# Fitting a nanobody around a tryptophan

A tryptophan, the largest amino acid, sits on a helix of our target, a DUF4258 domain-containing protein from Puniceispirillum. Its broad ring offers a nanobody plenty of surface to rest against.

Target sequence: MTKPTALTPARATKMVWKLAANDLTTWIQRVHFKEQLAKRNLIVADVRYLLKFGYVYDDAEKSSQDGFWKYKVEGKTPNSHNRSLVVVIVPDFDTKMIKFITIFWKDEYPMRNPSGMLE

Starting nanobody: QVQLVESGGGLVQAGDSLRLSCAASGRSISGYPMGWFRQALGKEREFVAVINGVGGSTYYTDSVKGRFTISRDNAKNTVYLQMNSLKPEDTAVYYCARGRPGYGTHLTNPEDVAYWGQGTQVTVSS

Predicted starting complex, target first:
Amino acid sequence: MTKPTALTPARATKMVWKLAANDLTTWIQRVHFKEQLAKRNLIVADVRYLLKFGYVYDDAEKSSQDGFWKYKVEGKTPNSHNRSLVVVIVPDFDTKMIKFITIFWKDEYPMRNPSGMLE
Amino acid sequence: QVQLVESGGGLVQAGDSLRLSCAASGRSISGYPMGWFRQALGKEREFVAVINGVGGSTYYTDSVKGRFTISRDNAKNTVYLQMNSLKPEDTAVYYCARGRPGYGTHLTNPEDVAYWGQGTQVTVSS
């Protein structure tokens, strides 16, 4: 079976917008992701806005799950007080699922690639 | 180059409805976020509503949620704002807005707007 290639940032942005706008999309939120939300006083509504209106700028990174890719979705949200929020996701566009890896403020990691930290 | 022209404003009574239109020309709005802002006399221009270009996700400022509906018709290159249950506090000049091309635009912030319409006055009397 030929494995899918990563989407470009521009293509990934639009595909994530479409995925986030679909009410049937399944969100997979494990303990680590929920802890990262709580630690920063963020709620699901912040994440939902970020997926619906945020952007992918960086090239995708391989996921630990073969055939899947990690994307950083970035942006300011209405409640972010001018800070950029970053969520790391592994979307499955065919089955309409989003696995959430982690979330952080962009200014926390100016010299690292946080998308590669956890899976 | 994009030109945005609003229409549909006017003087109405509290509780009335109005529908604003924003006709875009020059470039297609398809695939791009579009928004509405308003500016009351003596106040700064404030965000009202945004609709995304893919998937049609919408977001509204709190004071208009449930009363206003933003929509788009890409074939007509037009954005609408349906305003129901109007209040005197909604009195303002309403501006159609489009963000900067090619970079992350957050149309909740007027500084991210690249193209403004001329504005249309909405006046709601008691």

Numbering runs sequentially along each chain, without an antibody scheme. Every structure and outcome here is computed, and none has been checked by experiment.

That tryptophan is W17. The nanobody's CDR2 loop lies against it and the target's F53, while CDR3 reaches a target loop at K76. All mutations are in the nanobody, and each mutant is built on and compared with the current lead.

## N52T

Can threonine stand in for asparagine in CDR2? N52 rests against the target's W17 and F53 and hydrogen-bonds to its K52 backbone.

The modelled interface deteriorates sharply, leaving no reliable pose. Threonine, shorter and branched near the backbone, probably cannot make that bond while fitting against both rings.

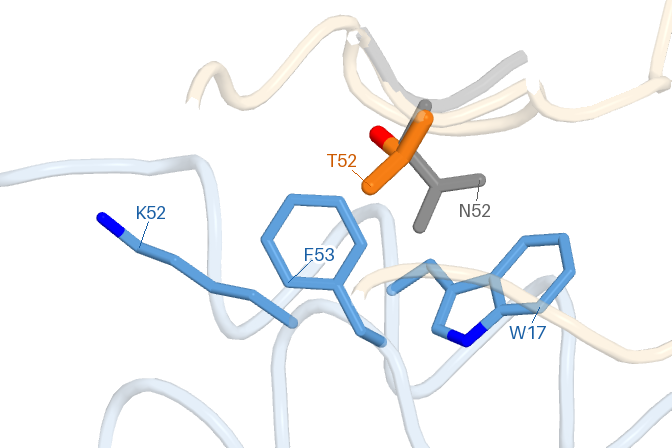
N52T overlaid on the earlier pose near W17, K52 and F53, with the old side chain gray, the new one orange and target residues blue. In every panel, a dashed line is a polar contact in that particular model; the description keeps to bonds found in a majority of the models.

## G99D

What happens when a CDR3 glycine gains an acidic side chain? G99 has no consistent contact with the target.

The mutation is predicted to stabilize the complex, and this mutant becomes the current lead. D99 hydrogen-bonds to the target's Y55, a natural pairing of carboxylate and tyrosine. The nanobody's D112 also gains a salt bridge to the target's K76, so some benefit may be indirect.

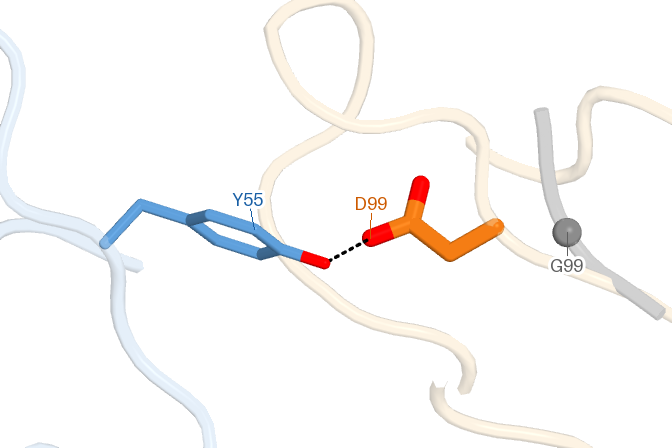
G99D beside the target's Y55.

## H106N

Does CDR3 need its histidine? H106 touches the target's Y49, K76 and T77, hydrogen-bonding to Y49 and to the backbone of the other two.

The modelled interface holds about level, and the current lead stays. N106 keeps the Y49 bond and K76 contact, which suggests that a neutral amide can do enough of the job.

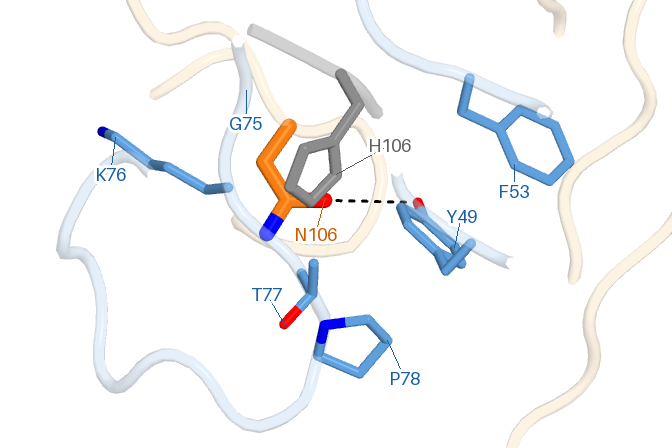
H106N among the target's Y49, K76 and T77.

## P33A and N109E

How does the nanobody take a smaller residue in CDR1 and a new charge in CDR3? P33 leans on the target's W17, and N109 hydrogen-bonds to its N82.

The pair is expected to hurt badly, and no dependable pose emerges. Alanine may cover too little of the tryptophan, or glutamate may sit poorly by N82; the effects cannot be separated.

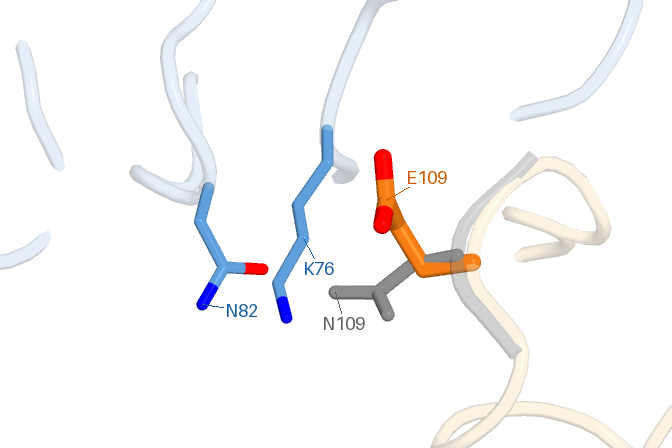
N109E overlaid on the earlier pose near the target's K76 and N82.

## P33L and S57Y

Is there room for two larger side chains? P33 contacts the target's W17, while S57 in CDR2 lies against its K52 and F53.

This mutant is predicted to destabilize the complex severely, with no trustworthy pose. Crowding is plausible, since tyrosine is far bulkier than serine, but this mutant alone cannot assign blame.

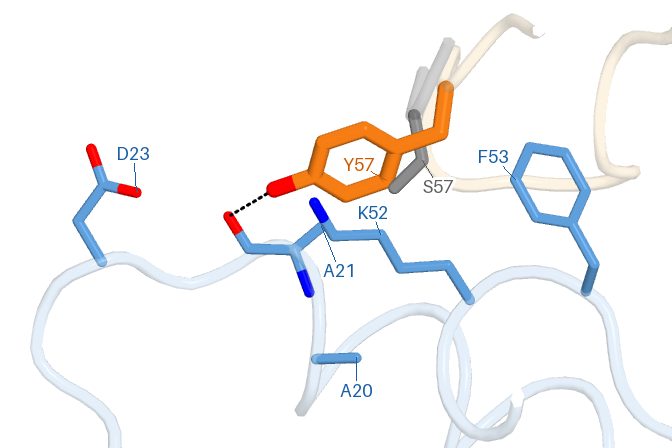
S57Y with the target's A21, K52 and F53.

## H106D

Could aspartate replace the histidine that bonds to the target's Y49 and the backbone of its K76 and T77?

The modelled interface deteriorates so much that the pose becomes uncertain. Similarly sized asparagine is tolerated, so charge is the likely problem. A carboxylate is costly to strip of water and cannot donate hydrogen bonds to backbone carbonyls.

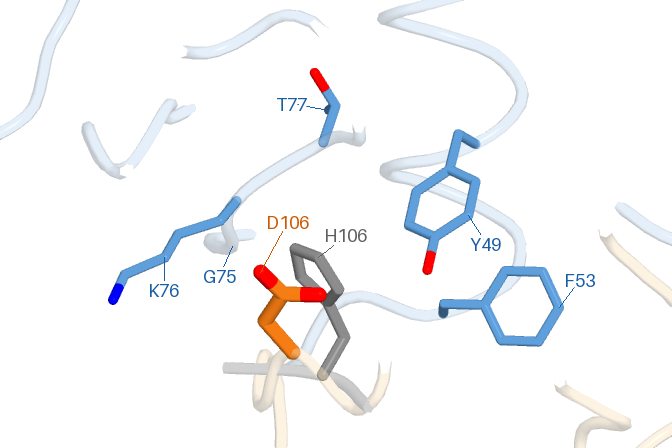
H106D overlaid on the earlier pose near the target's Y49, K76 and T77.

## P33L and N109H

What about leucine in CDR1 alongside a new histidine in CDR3? The outgoing P33 touches the target's W17, and N109 bonds to its N82.

The modelled interface improves, and both mutations join the current lead. L33 spans the target's W17, F53 and Y55, and its backbone hydrogen-bonds to Y55. H109 only grazes N82, and the nanobody's G104 loses a backbone bond to the target's Y57.

Leucine nestled among aromatic rings is an appealing explanation, though neither mutation is tested alone. Its presence here also makes S57Y the likelier culprit in the earlier pairing.

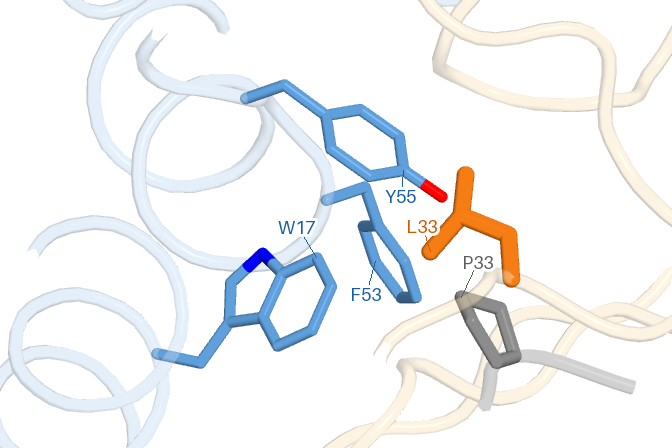
P33L among the target's W17, F53 and Y55.

## N52L and V54S

Can two CDR2 positions trade polarity? N52 contacts the target's W17, F53 and K52 backbone, while V54 lies against its K14, W17 and K18.

A large destabilization is predicted, with no convincing pose. Leucine's side chain cannot hydrogen-bond, and serine offers less nonpolar surface to the tryptophan and lysine stems. Either loss could matter.

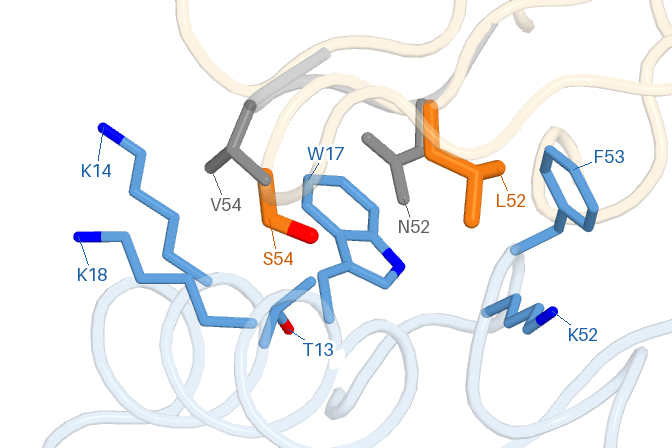
N52L and V54S overlaid on the earlier pose near the target's K14, W17, K18, K52 and F53.

## G53E and D112L

What if CDR2 gains an acid and CDR3 gives one up? The nanobody's G53 brushes the target's W17, and D112 forms the salt bridge to its K76.

These mutations are expected to hurt greatly, and the model finds no reliable pose. Leucine cannot pair with lysine's charge, and glutamate may not fit where glycine does.

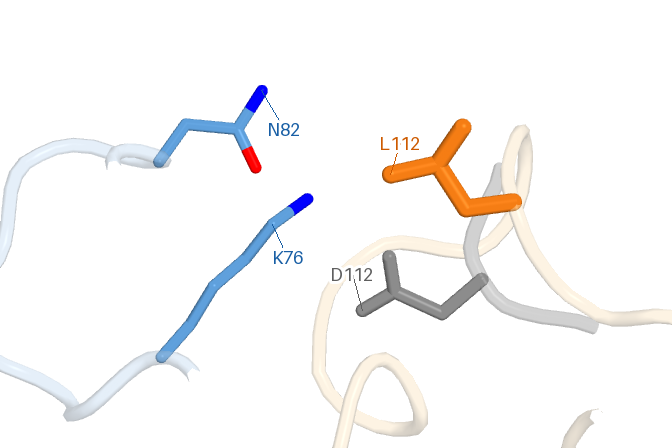
D112L overlaid on the earlier pose near the target's K76 and N82.

## G31R and D99V

How do arginine in CDR1 and valine in CDR3 fare? G31 lightly touches the target's K14, W17 and Y55, while D99 rests on Y55 and bonds to it.

The modelled interface deteriorates drastically, with no clear pose. Valine cannot keep the hydrogen bond, and arginine may bring unwelcome bulk and positive charge near K14.

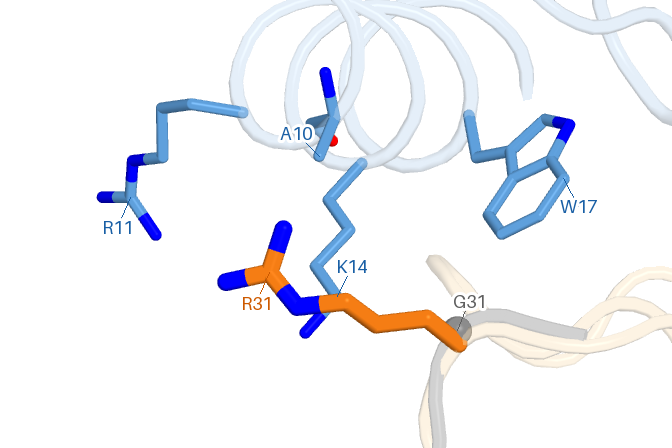
G31R overlaid on the earlier pose near the target's R11, K14 and W17.

## Y103D and H106D

How does the current lead respond to two more aspartates in CDR3? Y103 skims the target's Y57, K76 and S84. H106 contacts its Y49, K76 and T77 and bonds to the K76 backbone.

The pair is expected to hurt. D103 barely reaches Y57 and S84. D106 bonds to Y49 and touches K76, but loses T77 and the backbone bond, while the nanobody's T105 gains a backbone bond to K76. A pose survives this time, yet the result again fits a preference for a neutral residue at 106.

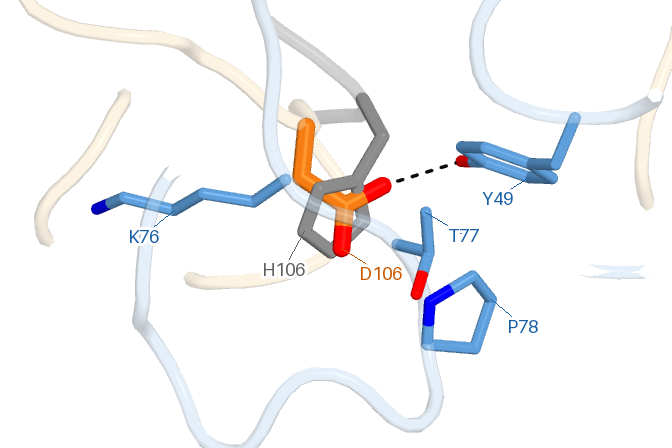
H106D among the target's Y49, K76, T77 and P78.

## G31A and G53V

Can two nanobody glycines accept small hydrophobic side chains? Both graze the target's W17, and G31 also brushes its K14 and Y55.

The mutant is predicted to destabilize the complex strongly. Neither new residue makes a steady contact. Contacts shift around CDR3, L33 loses its backbone bond to the target's Y55, and V54 leaves K14. Glycine's small size or backbone freedom may help these loops seat.

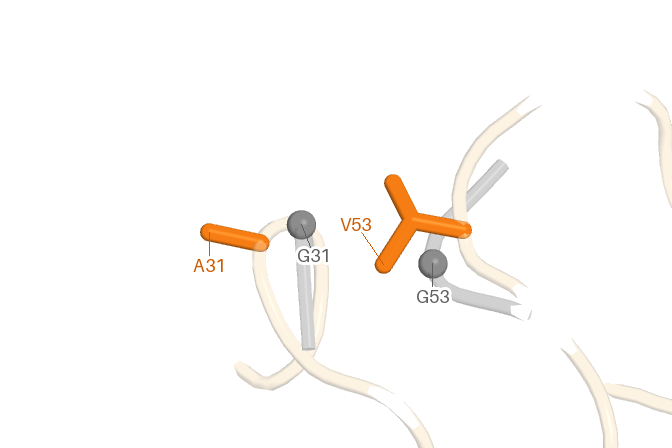
G31A and G53V, with the old nanobody overlaid on the new pose and no target residue close enough to draw.

## G102W and T105K

Would larger residues suit the middle of CDR3? G102's backbone bonds to the target's Y57, while T105 rests on its Y55 and bonds to its E74 backbone.

The modelled interface deteriorates. W102 reaches the target's L118 and E119, the nanobody's P101 takes over the Y57 bond, and K105 only skims Y57 and K76. Contact with the target's possibly mobile tail may be worth little, and lysine near K76 may be repelled.

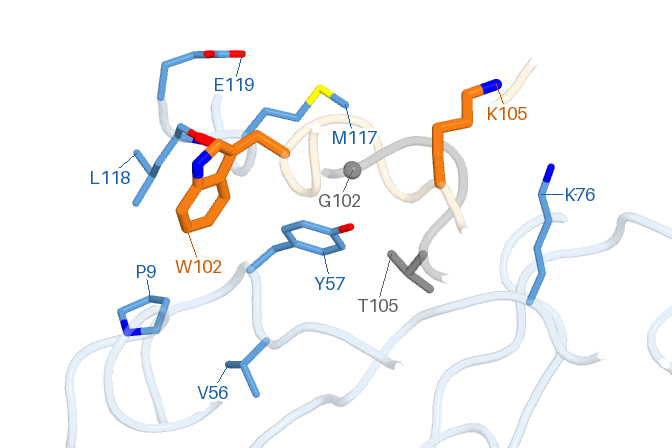
G102W and T105K with the target's Y57, K76, L118 and E119.

## D99E and P101G

What do a longer acid and a looser backbone do to CDR3? D99 bonds to the target's Y55, and P101 lies against its Y55 and Y57.

The combination is expected to hurt considerably. E99 still touches Y55 but loses the hydrogen bond, and G101 barely meets it. Glutamate may overshoot, while removing proline plausibly costs both packing and rigidity.

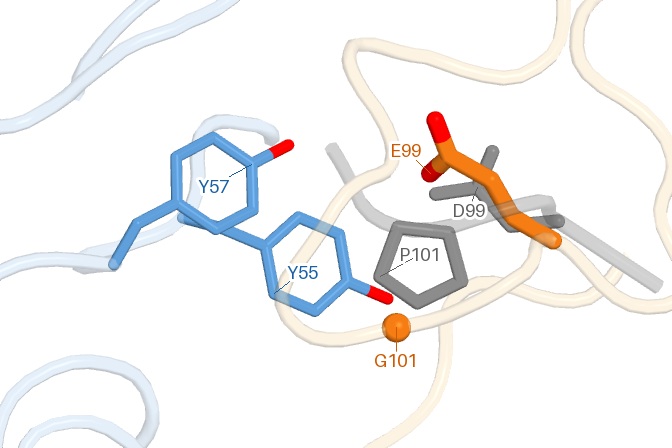
D99E and P101G beside the target's Y55 and Y57.

## T105G and T108L

What if one CDR3 threonine shrinks and another grows? T105 contacts the target's Y55 and E74 backbone, whereas T108 hardly touches its Y49.

Together they are predicted to stabilize the complex, and both enter the current lead. L108 packs against the target's Y49, K76, T77 and P78. G105 makes only glancing contacts and H106 leaves T77, but G104 regains its backbone bond to the target's Y57. Leucine probably fills a largely nonpolar patch, and glycine may let the loop settle, though their shares are unknown.

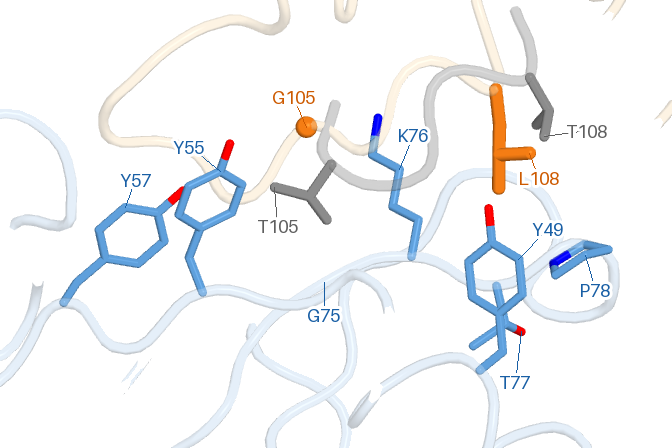
T105G and T108L with the target's Y49, Y55, Y57, K76, T77 and P78.

## The assembled design

The best design overall carries P33L, G99D, T105G, T108L and N109H. Its modelled interface is greatly improved over the start and is predicted with confidence.

Final nanobody: QVQLVESGGGLVQAGDSLRLSCAASGRSISGYLMGWFRQALGKEREFVAVINGVGGSTYYTDSVKGRFTISRDNAKNTVYLQMNSLKPEDTAVYYCARDRPGYGGHLLHPEDVAYWGQGTQVTVSS

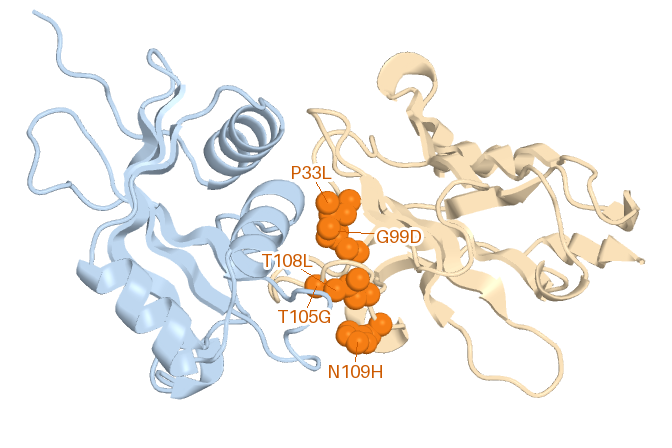
The final complex, with the target pale blue, the nanobody pale orange and the mutated side chains as orange spheres.

## What this target wants

The predictions favor hydrophobic side chains on two patches: the nanobody's L33 against the target's W17, F53 and Y55, and L108 against its Y49 and K76–P78 loop. Each arrives with a second mutation, so the credit is shared. In CDR2, V50, V54, S57 and Y59 complete the packing around the target's helices.

Among the nanobody's polar residues, the models favor N52 for the target's K52 backbone, D99 for its Y55, D112 for its K76, and histidine or asparagine at 106.

They argue against replacing N52 or putting an acid at 106. More tentatively, since the evidence comes from double mutants, they discourage side chains at 31 and 53, bulk at 57 and 102, lysine at 105, and giving up D99, P101 or D112.